# Recognition of Hydroxymyristoyl-ACP Dehydratase by a Nanobody

The target was a hydroxymyristoyl-ACP dehydratase from Gammaproteobacteria, an enzyme of bacterial fatty-acid synthesis; the sequence shown may be one domain of it. The binder was a nanobody of 113 residues. Both chains are numbered sequentially from their first residue, so the nanobody positions do not follow an antibody numbering scheme.

Target sequence: MMLPVFLNPPAISKYSLQLSFTLSKDLFWFAGHFPEQAIFPGVAQIDWVMHYAQTYFNITAFGGIDVVKFQSPLCPEDDVVLTIDWLFEKNKLKFEYAKSNKIASTGQINL

Starting nanobody: QVQLQESGGGLVQPGGSLRLSCAASGTDFDENRFGWYRQAPGKERELVASIISPVNTIYAESVEGRFTISRDNVKNTLYLQMNSLKPEDTAMYYCRDGVSDSWGQGTQVTVSS

This is the structural model for those sequences.
Amino acid sequence: MMLPVFLNPPAISKYSLQLSFTLSKDLFWFAGHFPEQAIFPGVAQIDWVMHYAQTYFNITAFGGIDVVKFQSPLCPEDDVVLTIDWLFEKNKLKFEYAKSNKIASTGQINL
Amino acid sequence: QVQLQESGGGLVQPGGSLRLSCAASGTDFDENRFGWYRQAPGKERELVASIISPVNTIYAESVEGRFTISRDNVKNTLYLQMNSLKPEDTAMYYCRDGVSDSWGQGTQVTVSS
């Protein structure tokens, strides 16, 4: 899985994770696209969420997507903050992708 | 049910200081991620500062070095210490529990000479 290079060390707590990175124009999802068409796809956004949930929370279950909202596109060279919250009692993950201090994507994943 | 109540806003001159408070109940305060957001007239609501754990904080570039987010887990209270205030800091300031996606009603900060 192709993964970002962090701008800062990950911020980690028992139930929350926050990661800062730049979406490199060299990520394979961007290759071969016209500039105005290059978007970080929703499935890749979910894949990164589950990867980091496994890495930092040891979560390996995936029971499907409860809800997802893509409010604005994530594009090459965007500086992005990914926040993952483990809703332990609900057996869910909540995630947010933000750029320019505004939410770009949100969702909840059933575990 | 989560309840968040902001206080400590007011009118202050440029260069002044204010300390905002957010009393929280009905939430897992010790464990949840909290933040301060602000919304100026005619602008979108923006992140000011976020705290994940006692040692992990994030600040908007415009406030870094001037504002300090902190939390008191005994009093279940989130704080924002605002120093060296500028007219562009004028906004309604909101407390947010990022895990439950709950918001307070806001407290107005006005920086004017």

No binding was measured for this account: the structures and the outcomes alike are computed.

The site considered here combines β-strands, a short helical stretch and loops of the target. Its chemistry is mixed. Acidic D85 and E96 lie among basic K14, K90 and K94, while Y15, L17, L87 and F88 offer aromatic or greasy surface, and A11, S16, A98 and N101 are smaller. The starting nanobody served as the first reference, and its modelled placement on the target was too uncertain to assign contacts.

## 1. D101->S

The first mutation replaced the acidic D101 of the binder's CDR3 with serine, which is small, polar and uncharged. No contact could be assigned to D101 beforehand.

The model said that D101->S left predicted binding about where it was, and the starting nanobody remained the reference. S101 had no reliable placement either, so the contacts cannot explain the result.

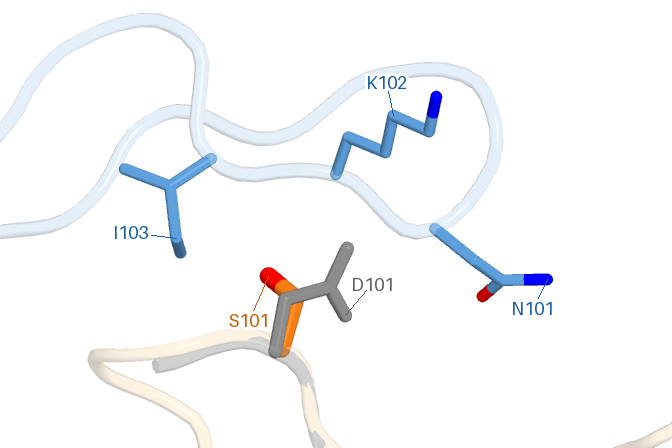
Modelled close-up of D101->S near target residues N101, K102 and I103, with the old side chain in gray (old binder laid onto the new pose), the new one in orange and the target's residues in blue. Dashes in these pictures mark polar contacts in a single prediction; the text follows the consensus of the predictions, so the two can differ.

## 2. I52->F

This variant changed I52, in CDR2, to phenylalanine, exchanging a branched aliphatic side chain for a larger aromatic one. The contacts of I52 were still undetermined.

Under the I52->F variant, interaction with the target was predicted to be essentially unaffected, and the reference stayed as it was. The pose was again unreliable, and no reason can be read from it.

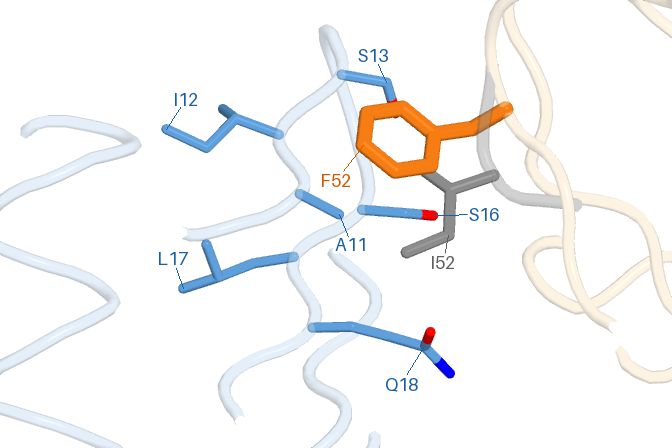
Modelled close-up of I52->F with target residues A11, I12, S13, S16, L17 and Q18.

## 3. R33->K

R33 lies in CDR1. Lysine kept its positive charge but replaced arginine's broad, flat end group with a single amine. Here too the old residue had no dependable contacts.

With R33->K present, the binder's hold on the target was predicted to loosen, and the mutation was not carried forward. K33 could not be placed reliably. The result hints that positive charge alone may not replace arginine here, though no contact confirms it.

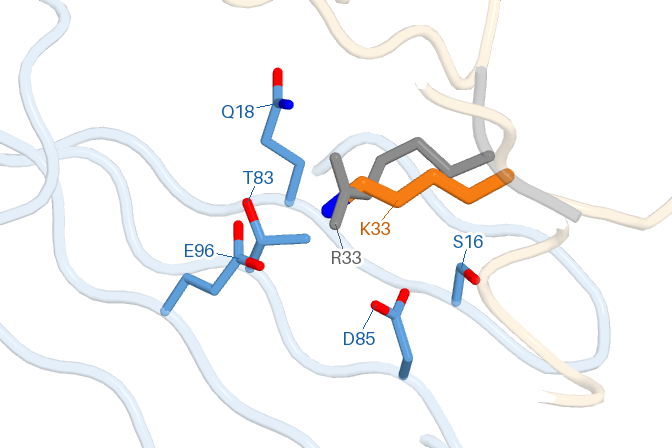
Modelled close-up of R33->K with target residues S16, Q18, T83, D85 and E96.

## 4. R33->G

The same CDR1 position was then changed to glycine, removing the side chain altogether. The reference was still the starting nanobody, with R33 lacking assignable contacts.

It seemed that R33->G, placed in the reference, was unfavorable to predicted binding, and it was set aside. G33 had no trustworthy pose. Loss of both charge and bulk is a plausible cause, but the model showed no contact to support it.

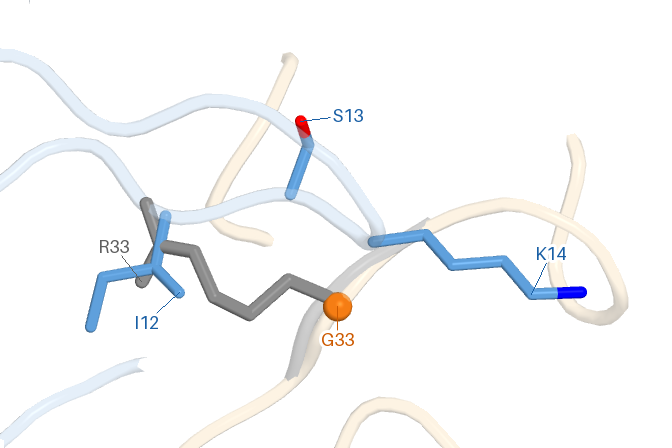
Modelled close-up of R33->G near target residues I12, S13 and K14, with the old binder laid onto the new pose.

## 5. N32->H

Next door in CDR1, the polar N32 became histidine, which brought an aromatic ring. N32 had no assignable contacts in the reference.

Variant N32->H behaved as an improved binder in the predictions and became the new reference. H32 now lay against Y15 of the target, in a pose clear enough for contacts to be compared. Contact between two aromatic side chains probably contributed to the gain.

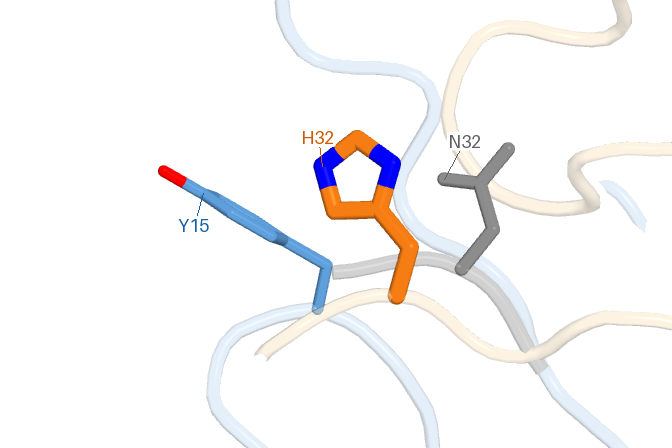
Modelled close-up of N32->H with target residue Y15.

## 6. E31->D

In the H32 reference, E31 of CDR1 rested against K14 and Y15 of the target. The mutation to aspartate kept the negative charge on a side chain one carbon shorter.

Following E31->D, the complex showed essentially unchanged predicted binding, and E31 was retained in the reference. D31 touched the same two residues and formed a salt bridge with K14. Since both side chains are acidic, they probably suit this basic neighbor about equally well.

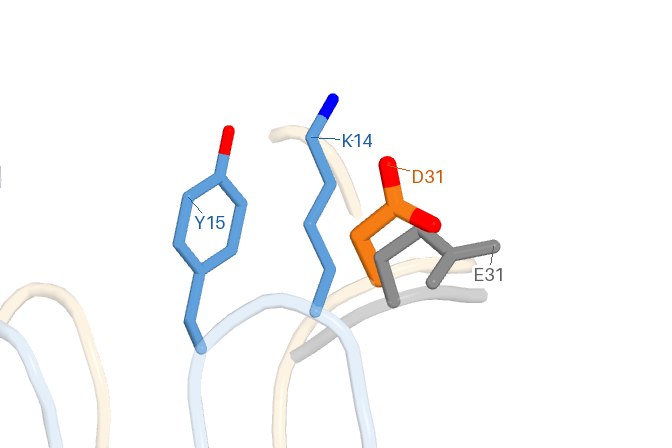
Modelled close-up of E31->D with target residues K14 and Y15.

## 7. D101->Y

D101 could now be placed: it lay against L87 of the target and formed a salt bridge with K90. This variant put tyrosine there, a bulky aromatic residue without the negative charge.

The model said that D101->Y weakened the interface severely, and the reference did not change. The predicted pose was no longer dependable. Loss of the acidic partner for K90 is a likely contributor, and the added bulk may also have been poorly tolerated.

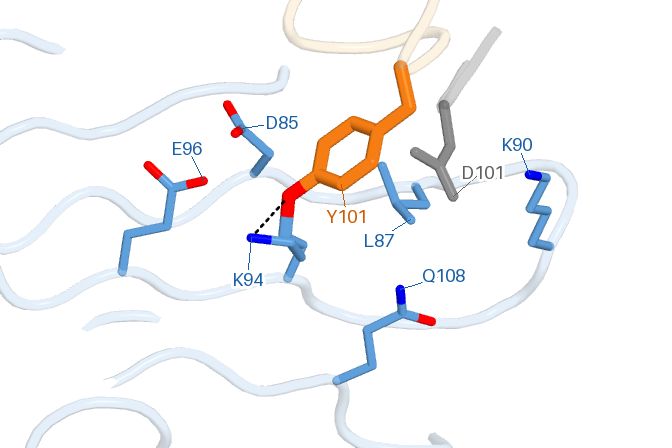
Modelled close-up of D101->Y with target residues D85, L87, K90, K94, E96 and Q108.

## 8. N56->S

N56, in CDR2, sat against A11 of the target. Serine is also polar, but smaller.

Under the N56->S variant, interaction with the target was predicted to be about the same, and N56 stayed in the reference. S56 made only slight contact with A11 and Q18. Elsewhere, the binder's Y37 lost a hydrogen bond to E96 and V99 lost its contact with F88. The small change in polar side chain was apparently tolerated, although the contacts do not show what offset these losses.

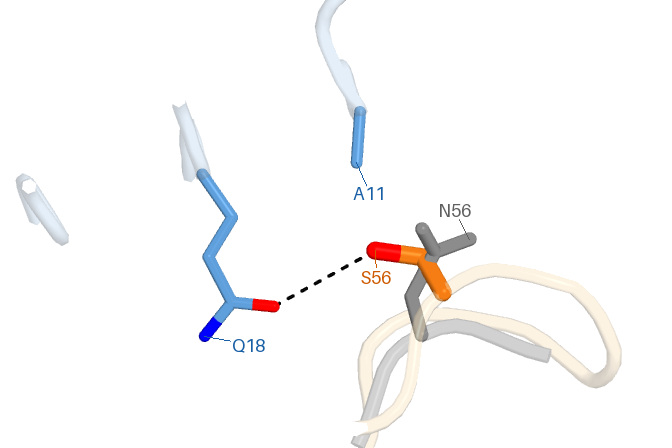
Modelled close-up of N56->S with target residues A11 and Q18.

## 9. G98->R

G98, in CDR3, had only marginal contact with D85 and L87 of the target. Arginine added a long, positively charged side chain beside an acidic patch.

With G98->R present, the hold on the target was predicted to loosen, so glycine was kept. This happened even though R98 formed salt bridges with D85 and E96. The contacts of Y37 with E96, R96 with K94 and V99 with F88 were lost. One possible reason is that R33 already paired with D85, so that a second arginine crowded like charges together.

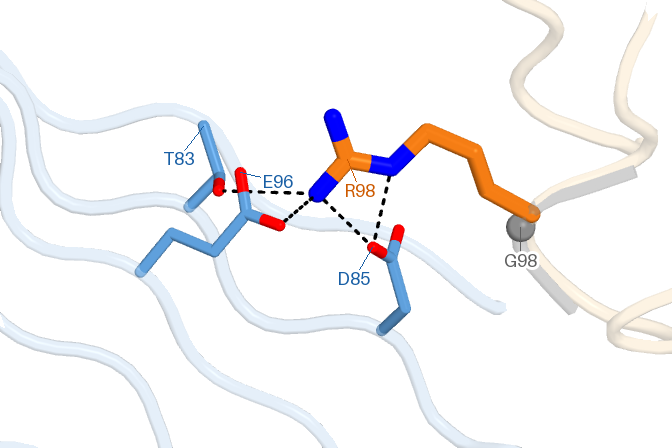
Modelled close-up of G98->R with target residues T83, D85 and E96.

## 10. D101->S

The serine mutation of the first variant was repeated, now in the H32 reference, where D101 touched L87 and formed a salt bridge with K90.

It seemed that D101->S, in this setting, was unfavorable to predicted binding, and D101 was retained. S101 made only faint contact with L87 and K94, and the contacts of Y37 with E96, R96 with K94 and V99 with F88 disappeared. Serine cannot supply the negative charge that paired with K90, which is probably part of the cost.

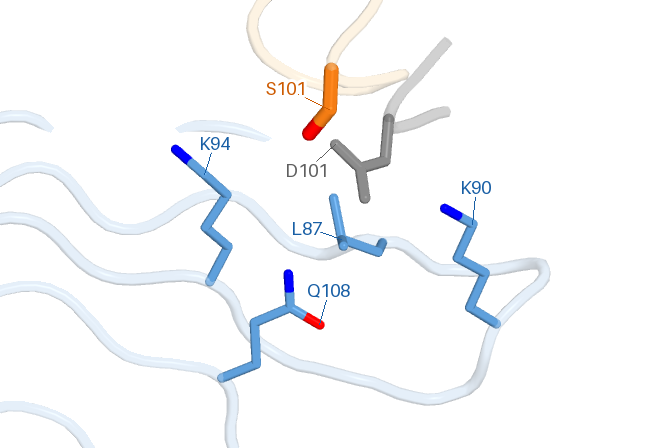
Modelled close-up of D101->S in the H32 reference with target residues L87, K90, K94 and Q108.

## 11. I52->F

I52->F was also repeated in the H32 reference. There I52 lay against Q18 of the target, and phenylalanine again offered a larger, aromatic surface.

Variant I52->F behaved as a compromised binder in the predictions, and isoleucine stayed. F52 reached more residues than I52 had, namely A11, I12, S13, S16, L17 and Q18, while Y37 lost its bond to E96 and V99 its contact with F88. The larger ring may have fitted at the expense of the rest of the interface, but N56->S had shown the same two losses without a clear penalty, so the cause remains uncertain.

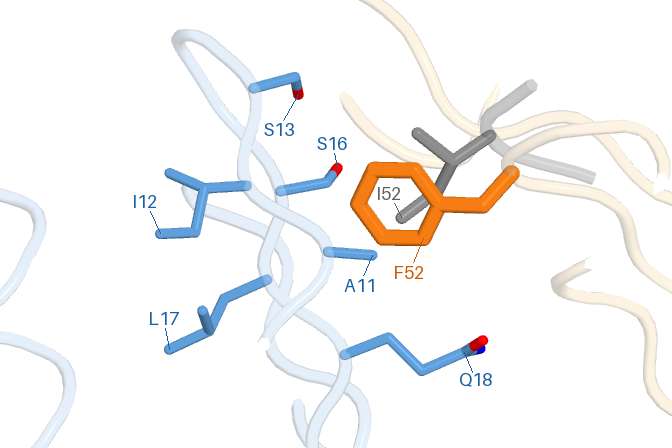
Modelled close-up of I52->F in the H32 reference with target residues A11, I12, S13, S16, L17 and Q18.

## 12. R33->Y

In the H32 reference, R33 rested on S16 and T83 and formed a salt bridge with D85. Tyrosine kept considerable size but carried no positive charge.

Following R33->Y, the complex showed severely impaired predicted binding, and R33 was kept. Y33 had no reliable pose. A neutral side chain cannot replace the salt bridge to D85, which probably explains much of the loss.

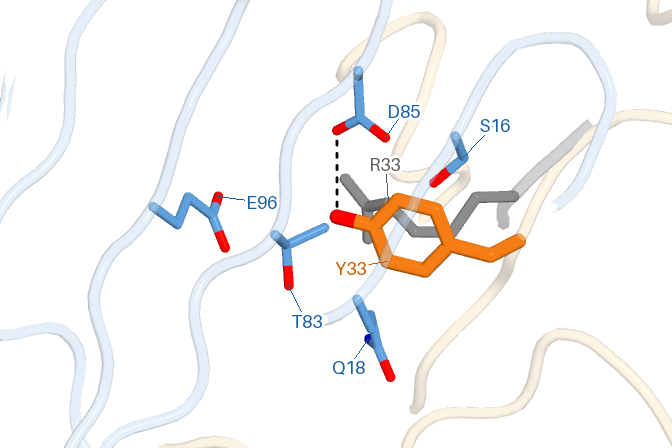
Modelled close-up of R33->Y with target residues S16, Q18, T83, D85 and E96.

## 13. I58->F

I58, in CDR2, lay against Q18 and V81 of the target. The mutation introduced the larger, aromatic phenylalanine.

The model said that I58->F strengthened the interface, and the variant, carrying both H32 and F58, became the new reference. F58 touched V81, A98 and N101, while the neighboring I52 gave up its contact with Q18. The larger hydrophobic side chain probably covered more of this edge of the site.

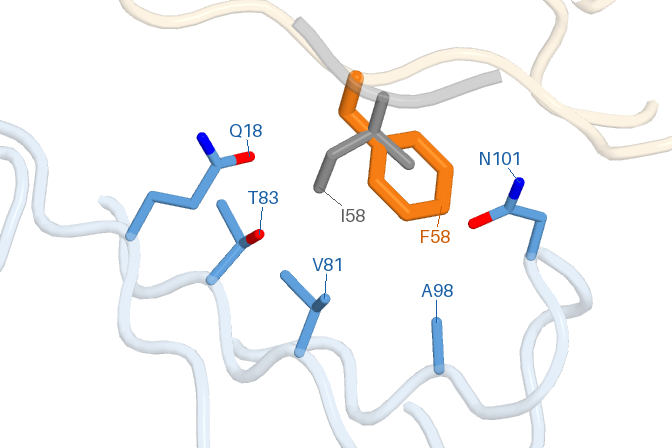
Modelled close-up of I58->F with target residues Q18, V81, T83, A98 and N101.

## 14. I52->L

In the new reference, I52 sat against S16 of the target. Leucine has the same number of carbons, branched differently.

Under the I52->L variant, interaction with the target was predicted to be about the same, and I52 remained. L52 touched A11 and S13 instead of S16. The two side chains are alike in size and greasiness, which fits the small effect.

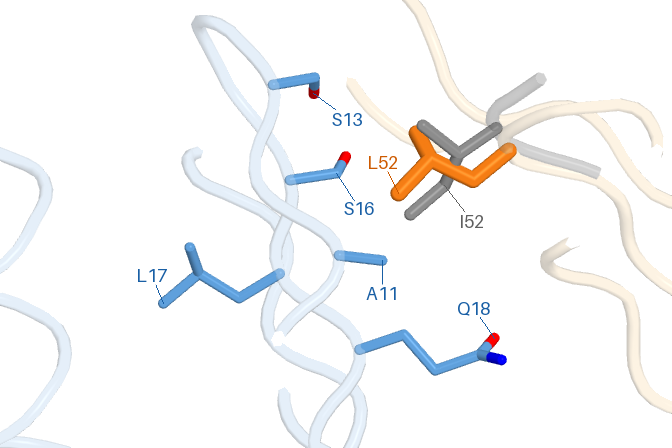
Modelled close-up of I52->L with target residues A11, S13, S16, L17 and Q18.

## 15. G98->F

G98 was changed again, this time to phenylalanine in the reference carrying H32 and F58. As before, glycine made only marginal contact with D85 and L87. The new side chain was large and aromatic, but uncharged.

With G98->F present, the hold on the target was predicted to tighten by a large margin, and the variant became the new reference. F98 lay against D85. R33 gained a salt bridge with E96 and D101 one with K94, whereas R96 lost its contact with K94. Unlike arginine, phenylalanine added bulk without another positive charge, which may have left the acidic residues to R33.

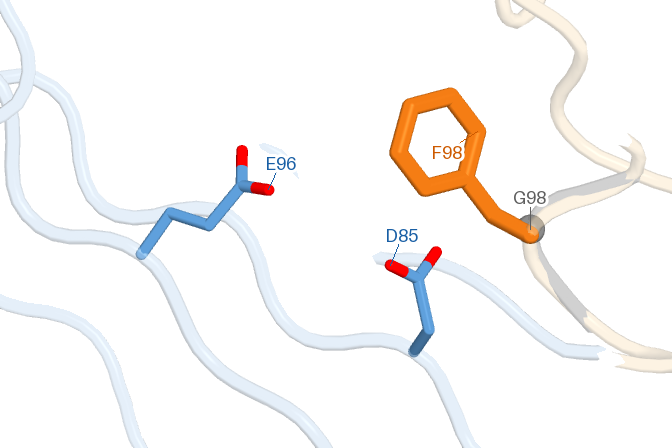
Modelled close-up of G98->F with target residues D85 and E96.

## 16. V99->A

V99, in CDR3, lay against Y15 and F88 of the target. Alanine kept the nonpolar character but removed much of the side chain.

It seemed that V99->A was unfavorable to predicted binding, and valine was retained. A99 still touched Y15 but no longer reached F88. The smaller side chain probably left part of this aromatic surface uncovered.

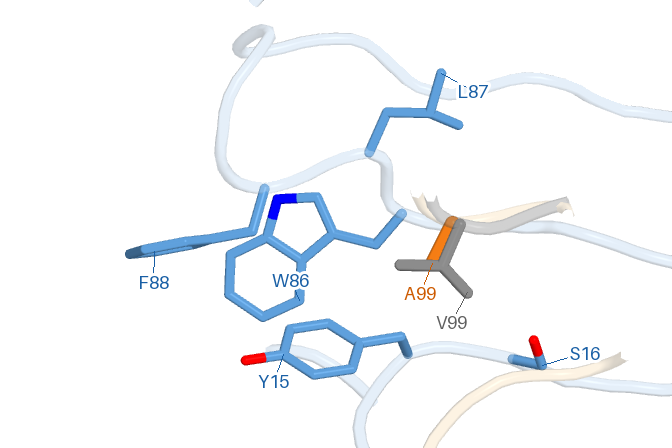
Modelled close-up of V99->A with target residues Y15, S16, W86, L87 and F88.

## 17. F58->H

The last variant returned to position 58, where F58 rested on A98 and N101 of the target. Histidine kept an aromatic ring, but a smaller and more polar one.

Variant F58->H behaved as a compromised binder in the predictions, and F58 was kept. H58 made only slight contact with N101. Also lost were the salt bridge between R33 and E96, the contact of I52 with S16, and a hydrogen bond from the backbone of Y59 to N101. A less hydrophobic ring probably suited A98 poorly.

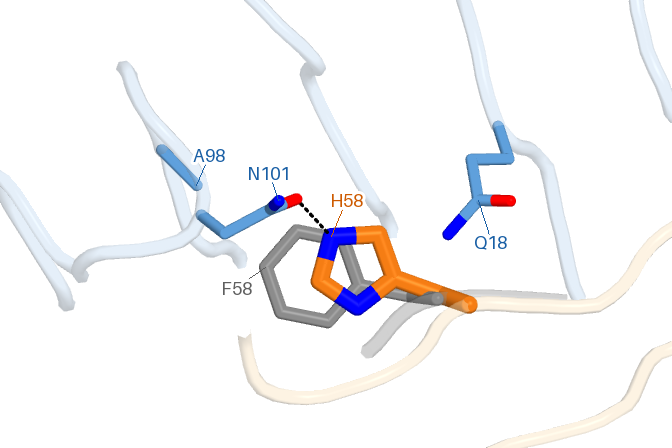
Modelled close-up of F58->H with target residues Q18, A98 and N101.

## The resulting nanobody

The best design overall was the variant reached with G98->F, which combined N32->H, I58->F and G98->F. It was predicted to bind far better than the starting nanobody, and its modelled interface was well defined.

Final nanobody: QVQLQESGGGLVQPGGSLRLSCAASGTDFDEHRFGWYRQAPGKERELVASIISPVNTFYAESVEGRFTISRDNVKNTLYLQMNSLKPEDTAMYYCRDFVSDSWGQGTQVTVSS

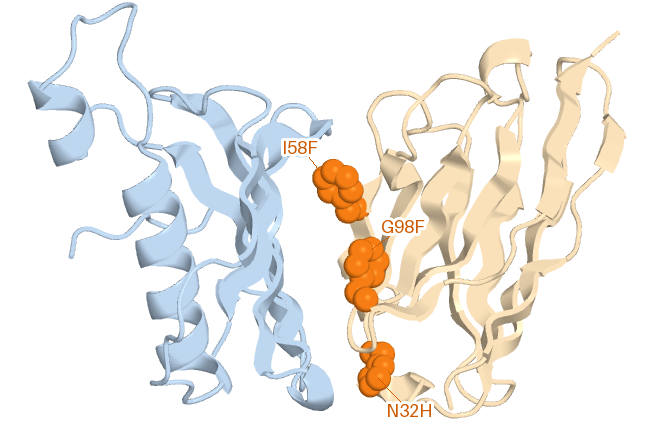
The whole modelled complex, with the target in pale blue, the binder in pale orange and the side chains that differ from the start as orange spheres.

## What this target wants from a binder

The predictions favor a binder that matches charges at the center of the site and covers the greasy surface around them. Position 33 calls for arginine, which reaches D85 and E96; lysine, glycine and tyrosine were all predicted to be worse. Position 101 calls for an acidic residue facing K90 and K94, since serine and tyrosine both cost predicted binding once the pose was defined. Position 31 also faces a lysine, K14, and either acidic residue appeared to serve.

Around these charges, the predictions favor an aromatic ring at position 32 against Y15, and valine rather than alanine at position 99 against Y15 and F88. Phenylalanine at position 58 suits A98 and N101 better than isoleucine or histidine did. At position 98, phenylalanine was strongly favored over glycine, whereas arginine was disfavored despite its salt bridges. Position 52 accepts isoleucine or leucine, but phenylalanine there brought more contacts and no predicted benefit. Position 56 tolerates asparagine or serine.

What to avoid follows from the same comparisons: removing a charge that has a partner on the target, adding a positive charge where R33 already serves the acidic residues, and judging a mutation by how many residues it touches. One feature remains untested, the closeness of the binder's R96 to the target's K94, where two like charges may work against each other.